The starting design is a 91-residue helical minibinder that rests its first and fourth helices against the glycine cleavage system H protein of an Omnitrophica bacterium.

Starting design: SELRREIERLFQRVKGFIRVLLKYYDPNDPDVKEVKRLFDELLAAKDDEVKMRLIKEIAKVMARLAEKDDEFKKFILKISIKLYERMKADQ

Target: MVSPQELLYTQTHEWAKIEDNTVKIGISFYLQSHLGEITFLELPPLGRRVKQFEKIAVIEAMKAVVDIHSPLSGEVIQINEKLKETPQLINSSPYQEGWLLILKIENPEEKSQLMSFEEYEKFLQTTG

The two are predicted to dock like this:
């Protein structure tokens, strides 16, 4: 179970859950609600290496098409295969079943650039 | 192959889009029923040529629906513009 209060966040509305040397990545409730129902997404291949804030995925939805950026530098070691058949899990379960991918972390110090839940909630108040 | 990957991406886009269409539009509309019938055939298809033919047939029915349903027309146009702008930005 993933608690939103325990996550780190980006300014582009990705969430990050760090466990040991891996990070699980998804999108926040805020982002999915503004996108509307998701129709398609493009996830990266396993083994792809990305830098912090590099584009790693694309989500196509009824209200928008958005790039998803990596919270941390790393190597893609797992993708959520369920989303190929059921992308709407991102809408119904953004913090649980709707996760996107897992990276092996390359630069743990980069987490200092991410927001806590409280910082993210405050950030949302100023972007409204 | 590269072509097969492109067909798979197109198939997944169509699948996601039709799922949303069937959720929000009248299931008794003859064109919506035809889209659903063609979509069921598409999900069962294994041959890439058959898949491409069915996708084209679905597009024709969706075009008819867009001509008679202003809300659907606006929806399709909005999505098409967003996808086009995105494809240009990825250049």
């Amino acid at each position: 179970m993933v608690s939103p209060q325990e996550l780190l966040y980006t300014q582009t509305h990705e969430w990050a859950k760090i466990e040991d040397n891996t990070v699980k990545i998804g999108i926040s409730f805020y982002l999915q609600s503004h996108l509307g129902e998701i129709t398609f997404l493009e996830l990266p291949p396993l083994g792809r290496r990305v830098k912090q804030f590099e584009k790693i995925a694309v989500i196509e939805a009824m209200k928008a098409v958005v790039d998803i950026h990596s919270p941390l530098s790393g190597e893609v070691i797992q993708i959520n295969e369920k989303l190929k058949e059921t992308p709407q899990l991102i809408n119904s379960s953004p913090y649980q079943e709707g996760w996107l991918l897992i990276l092996k972390i390359e630069n743990p110090e980069e987490k200092s650039q991410l927001m806590s839940f409280e910082e993210y909630e405050k950030f949302l108040q100023t972007t409204g | 192959s590269e072509l097969r990957r492109e067909i798979e991406r197109l198939f997944q886009r169509v699948k996601g889009f039709i799922r949303v269409l069937l959720k929000y539009y009248d299931p008794n509309d003859p064109d919506v029923k035809e889209v659903k019938r063609l979509f069921d055939e598409l999900l069962a298809a294994k041959d890439d040529e058959v898949k491409m033919r069915l996708i084209k047939e679905i597009a024709k029915v969706m075009a008819r629906l867009a001509e008679k349903d202003d809300e659907f027309k606006k929806f399709i146009l909005k999505i098409s513009i967003k996808l086009y702008e995105r494809m240009k930005a990825d250049q």

On helix 1, R13 lies against target F40, K15 pairs with target E85, and R19 and K23 form salt bridges with target E37. Binder V20 and Y24 join F75, from helix 4, around the target's loop residue M62.

Nothing here is measured in a lab: structures and outcomes alike are computed. Each step makes substitutions in the parent sequence, the best binder so far.

Problem: What does K15Y do to helix 1?

Solution: The variant ranks far lower, and the parent sequence stays. Tyrosine cannot reproduce the salt bridge to target E85, a plausible cause, though no reliable pose emerges to check it.

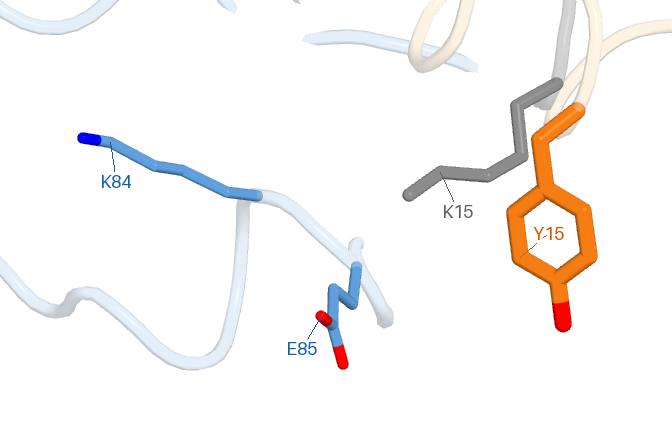
K15Y beside target K84 and E85, with the old side chain gray, the new one orange and target residues blue. In every panel, a dashed line is a polar contact in that particular model; only those that persist from model to model count as bonds in the text.

Problem: How does K23Y/F75Y/D90N fare?

Solution: It underperforms badly in silico and cannot be docked with confidence. K23Y removes a charge facing target E37, while F75Y adds a hydroxyl near nonpolar target M62. Either seems a likelier cause than changing D90, which has no lasting target contact.

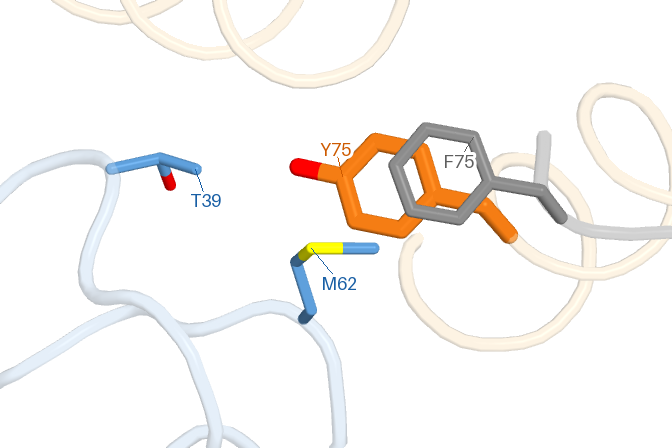
F75Y near target T39 and M62, with the variant overlaid on the earlier pose.

Problem: What follows from Q12Y/K82R?

Solution: The design ranks far higher and becomes the parent sequence. Like glutamine, Y12 touches target F40, but it also reaches target K84 and hydrogen bonds to target E85. Binder E8 gains a salt bridge to target K84, while position 82 lets go of target V65. The broad tyrosine ring probably supplies the gain, although it is not tested alone.

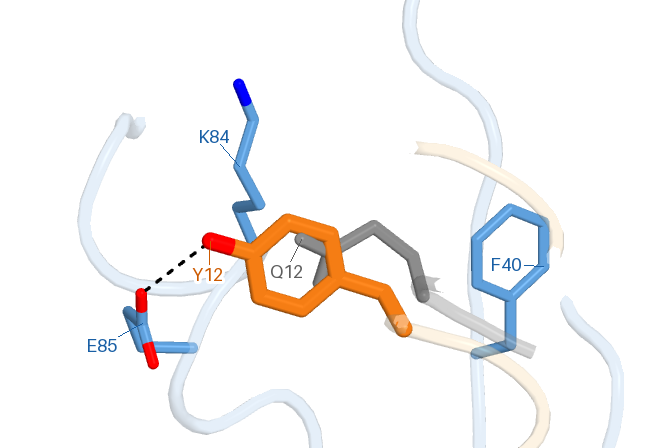
Q12Y among target F40, K84 and E85.

Problem: Where does V50E/K78R/R82S rank?

Solution: It ranks higher and is carried forward. K78 only grazes target V65, whereas R78 lies against target K63 and hydrogen bonds to the backbone of target M62 and K63. Arginine's branched tip is well suited to gripping a loop backbone. S82 restores contact with target V65, position 50 stays off the interface, and V20 loses target E37 and T39. The individual contributions remain unseparated.

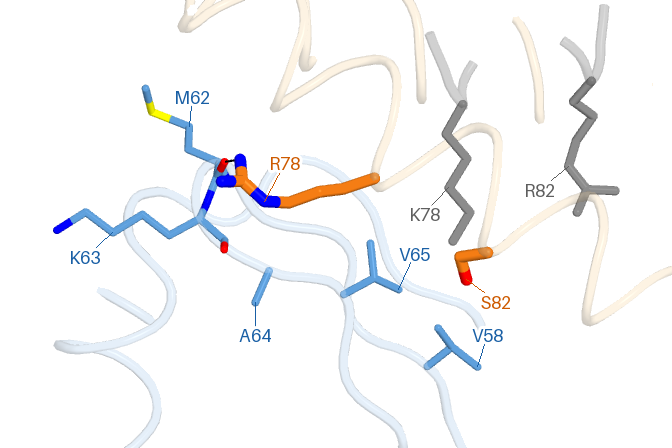
K78R/R82S near target M62, K63 and V65, with the old binder overlaid on the new pose.

Problem: What is the effect of R4E/S82R?

Solution: The pair underperforms in silico and is dropped. R82 keeps target V65 and adds target V58 and a salt bridge to target D67, but approaches the positive target K55, while binder R86 loses target V58. Repulsion may outweigh the additions, though R4E, outside the interface, could also matter.

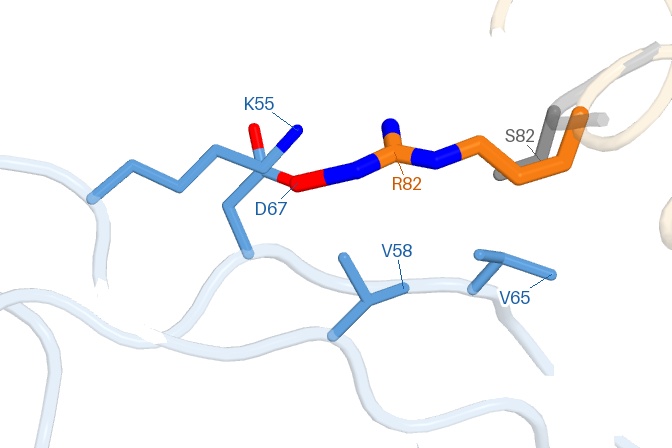
S82R among target K55, V58, V65 and D67.

Problem: How does F75I compare with the parent sequence?

Solution: It ranks lower, so phenylalanine stays. The ring spans target T39, A61 and M62, while isoleucine reaches only the methionine. Binder Y24 also loses target M62, and I79 and R86 lose contacts with target E60. New packing by F17 and V20 apparently cannot make up for this.

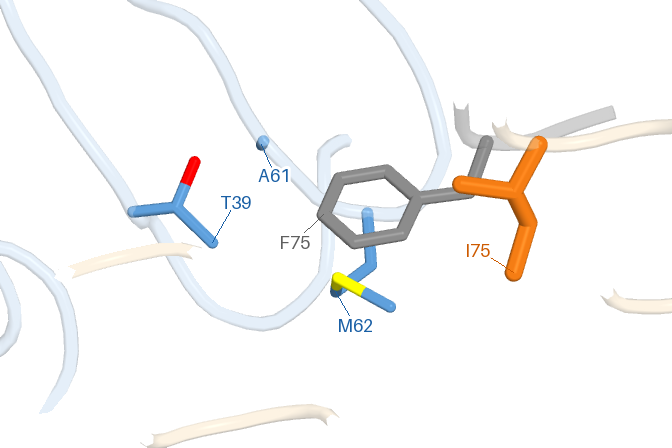
F75I against target T39, A61 and M62.

Problem: What happens with R9K/R13W?

Solution: The variant ranks far lower and is discarded, with no dependable pose. Both arginines lie against target F40, and R13 also bridges to target E42 and E60. Neutral, bulky tryptophan probably suits these acidic strands poorly.

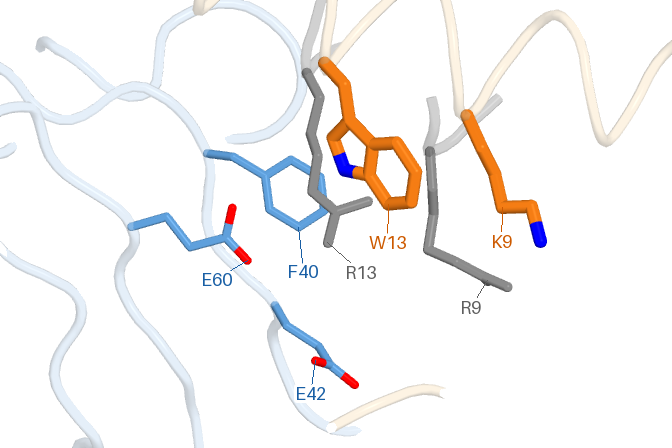
R9K/R13W near target F40, E42 and E60.

Problem: How does helix 1 respond to K15F/V20Y/K23R?

Solution: The design underperforms by a wide margin in silico. Y20 still touches target M62 and R23 still pairs with target E37, but F15 replaces the salt bridge to target E85 with simple packing. Y12 loses its hydrogen bond, and R19 trades its links to target E37 and I38 for the backbone of target E85. This disturbed polar network is a likely cause.

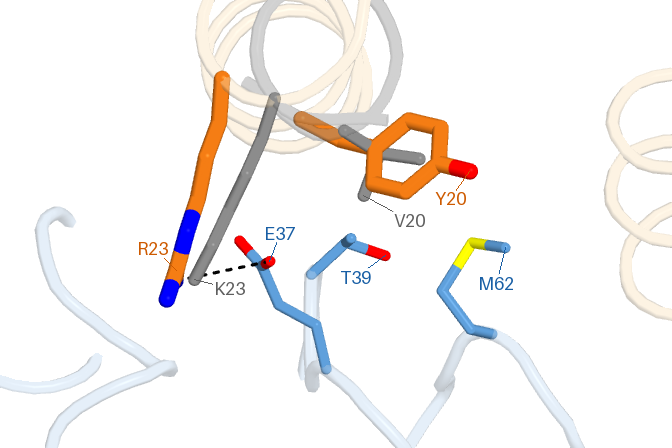
V20Y/K23R beside target E37, T39 and M62.

Problem: What about F75M/R78H on helix 4?

Solution: It ranks below the parent sequence. M75 keeps target M62 but loses target T39 and A61, and the shorter H78 retains only the hydrogen bond to the backbone of target K63. Both appear to hold this region less fully.

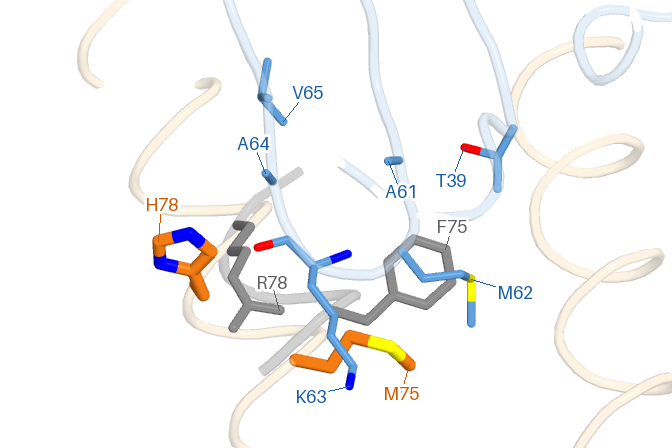
F75M/R78H around target T39, A61, M62 and K63.

Problem: What comes of Y12Q/E50V/R78K?

Solution: These reversions rank far lower and are not kept. Q12 touches target F40 without reaching target K84 or E85, and K78 meets target K63 without the backbone hydrogen bonds. Position 50 remains out of contact, which points to Y12, R78 or both as important.

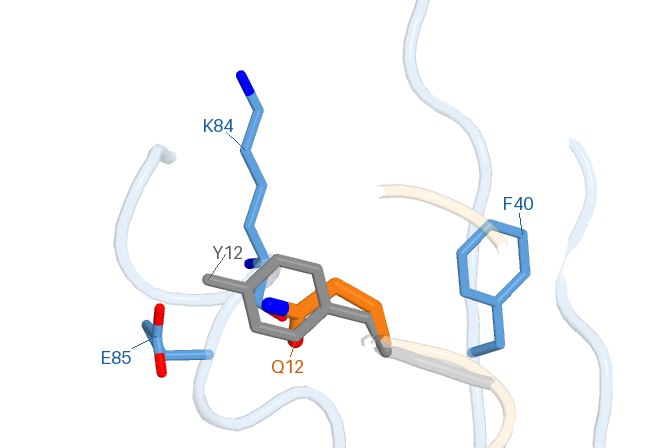
Y12Q beside target F40, K84 and E85.

Problem: How does E8D/I79R perform?

Solution: It underperforms heavily in silico. D8 preserves the salt bridge to target K84. R79 keeps target E60 and adds a backbone hydrogen bond to target A61, but F75 loses that alanine, R86 its bridge to target E60, and Y24 its hydrogen bond to target E37. The long arginine may gain its contacts at its neighbours' expense.

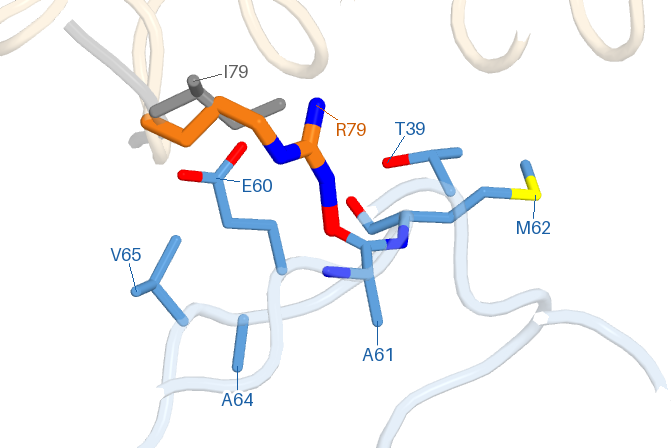
I79R near target E60, A61 and M62.

Problem: Where does R19M/K23R/S82N land?

Solution: It ranks far below the parent sequence. M19 still touches target Q88, but lacks arginine's salt bridge to target E37 and hydrogen bonds to target I38 and Q88. Y24 also loses its hydrogen bond. Since R23 and N82 keep their predecessors' contacts, R19M is the leading suspect.

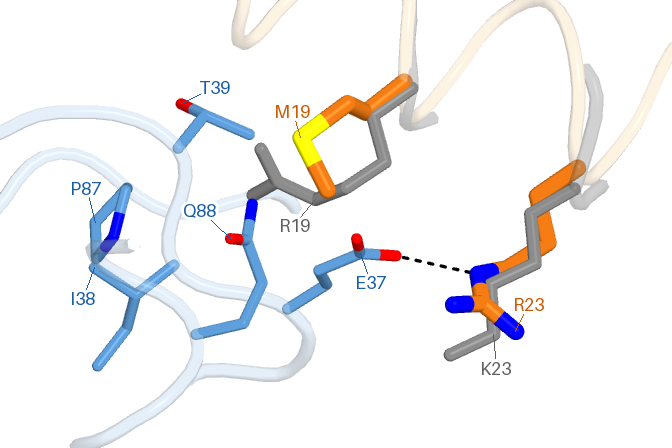
R19M/K23R near target E37, I38 and Q88.

Problem: What does R19N/L83K bring?

Solution: This variant also ranks far lower. N19 is polar but short, and merely brushes target Q88, suggesting that the site needs arginine's reach and charge. Position 83 only skims target E60 either way, though R78 loses its hydrogen bond to target K63, so helix 4 may share the blame.

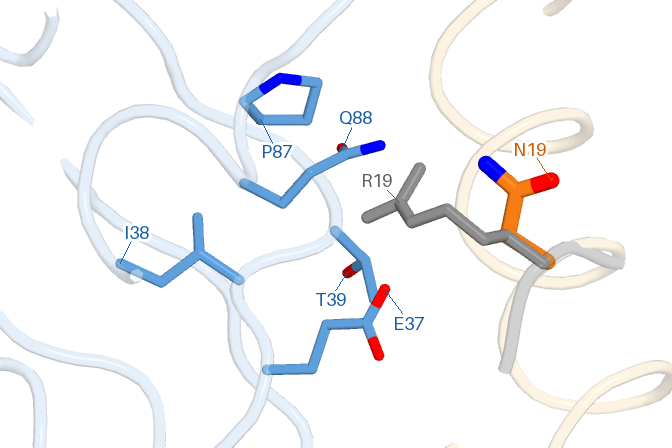
R19N near target E37, I38 and Q88.

Problem: What difference does F17I make?

Solution: It outperforms the parent sequence in silico and replaces it. F17 has no consistent target contact, and I17 only grazes target T39, while V20 regains contact with target E37. The smaller side chain may help the helix settle, but the contacts do not clearly explain the gain.

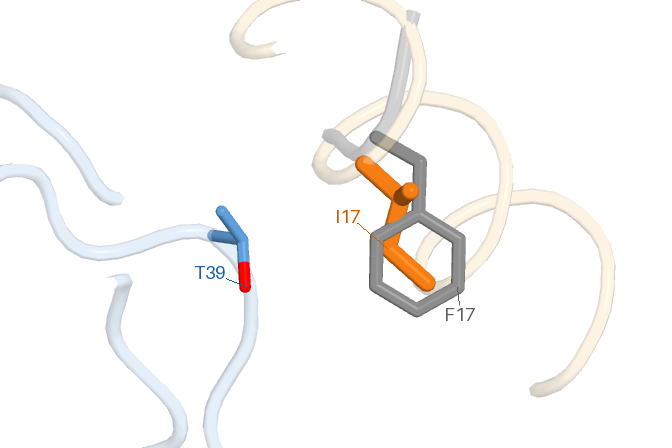
F17I beside target T39.

Problem: How does E8M/R13G/F75W turn out?

Solution: It ranks lower and is set aside. M8 loses the salt bridge to target K84, and G13 gives up those to target E42 and E60 along with most contact with target F40. W75 covers target T39 and M62 but misses target A61. Binder R9 now pairs with target E42, perhaps softening the loss.

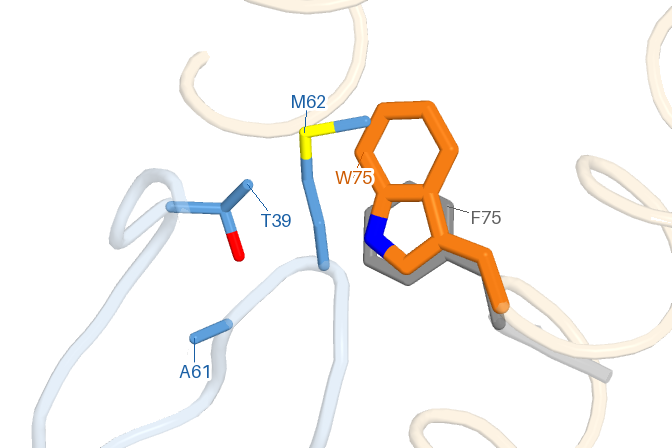
F75W against target T39, A61 and M62.

Problem: What results from G16N/L21F?

Solution: The pair strongly underperforms in silico. G16 scarcely meets target T39, whereas N16 presses against target T39 and P87 and hydrogen bonds to the backbone of target E85. Meanwhile Y12 loses target F40, R13 its bridge to target E42, and Y24 its hydrogen bond to target E37. Added bulk may shift the helix, either at position 16 or through F21, which like leucine stays off the target.

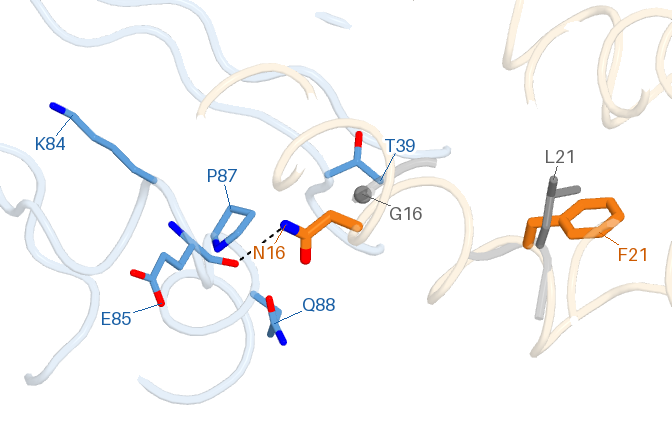
G16N/L21F with target T39, E85 and P87.

The best design carries Q12Y/F17I/V50E/K78R/K82S. It ranks far higher than the start, and its interface is confidently predicted.

Final sequence: SELRREIERLFYRVKGIIRVLLKYYDPNDPDVKEVKRLFDELLAAKDDEEKMRLIKEIAKVMARLAEKDDEFKKFILRISISLYERMKADQ

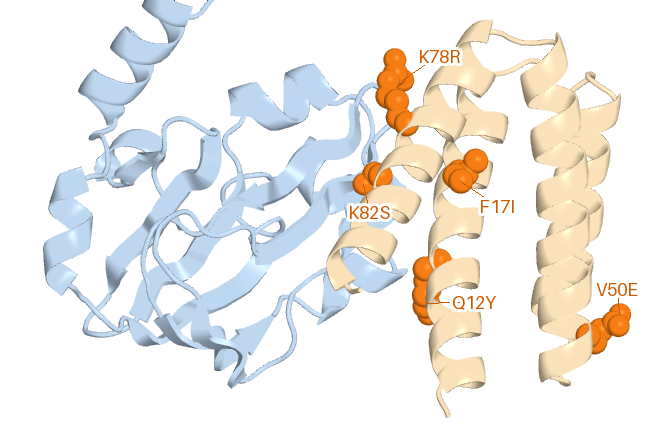
The final complex, with the target pale blue, the binder pale orange and side chains that differ from the start as orange spheres.

For this target, the predictions favor long, positive side chains on helix 1 facing the acidic surface: R13 for target E42 and E60, K15 for target E85, and R19 and K23 for target E37. They also favor aromatic rings that span several residues, with Y12 across target F40, K84 and E85, and F75 across target T39, A61 and M62. Binder V20 and Y24 complete the packing around that methionine, R78 holds the loop backbone, and E8 and R86 add salt bridges.

Isoleucine is preferred to phenylalanine at binder position 17. On the less direct evidence of combined substitutions, the predictions also favor glycine at 16, isoleucine at 79 and a small residue such as serine at 82. They disfavor neutralizing helix 1's salt bridges, placing more positive charge near target K55, and adding bulk that makes new contacts by displacing established ones.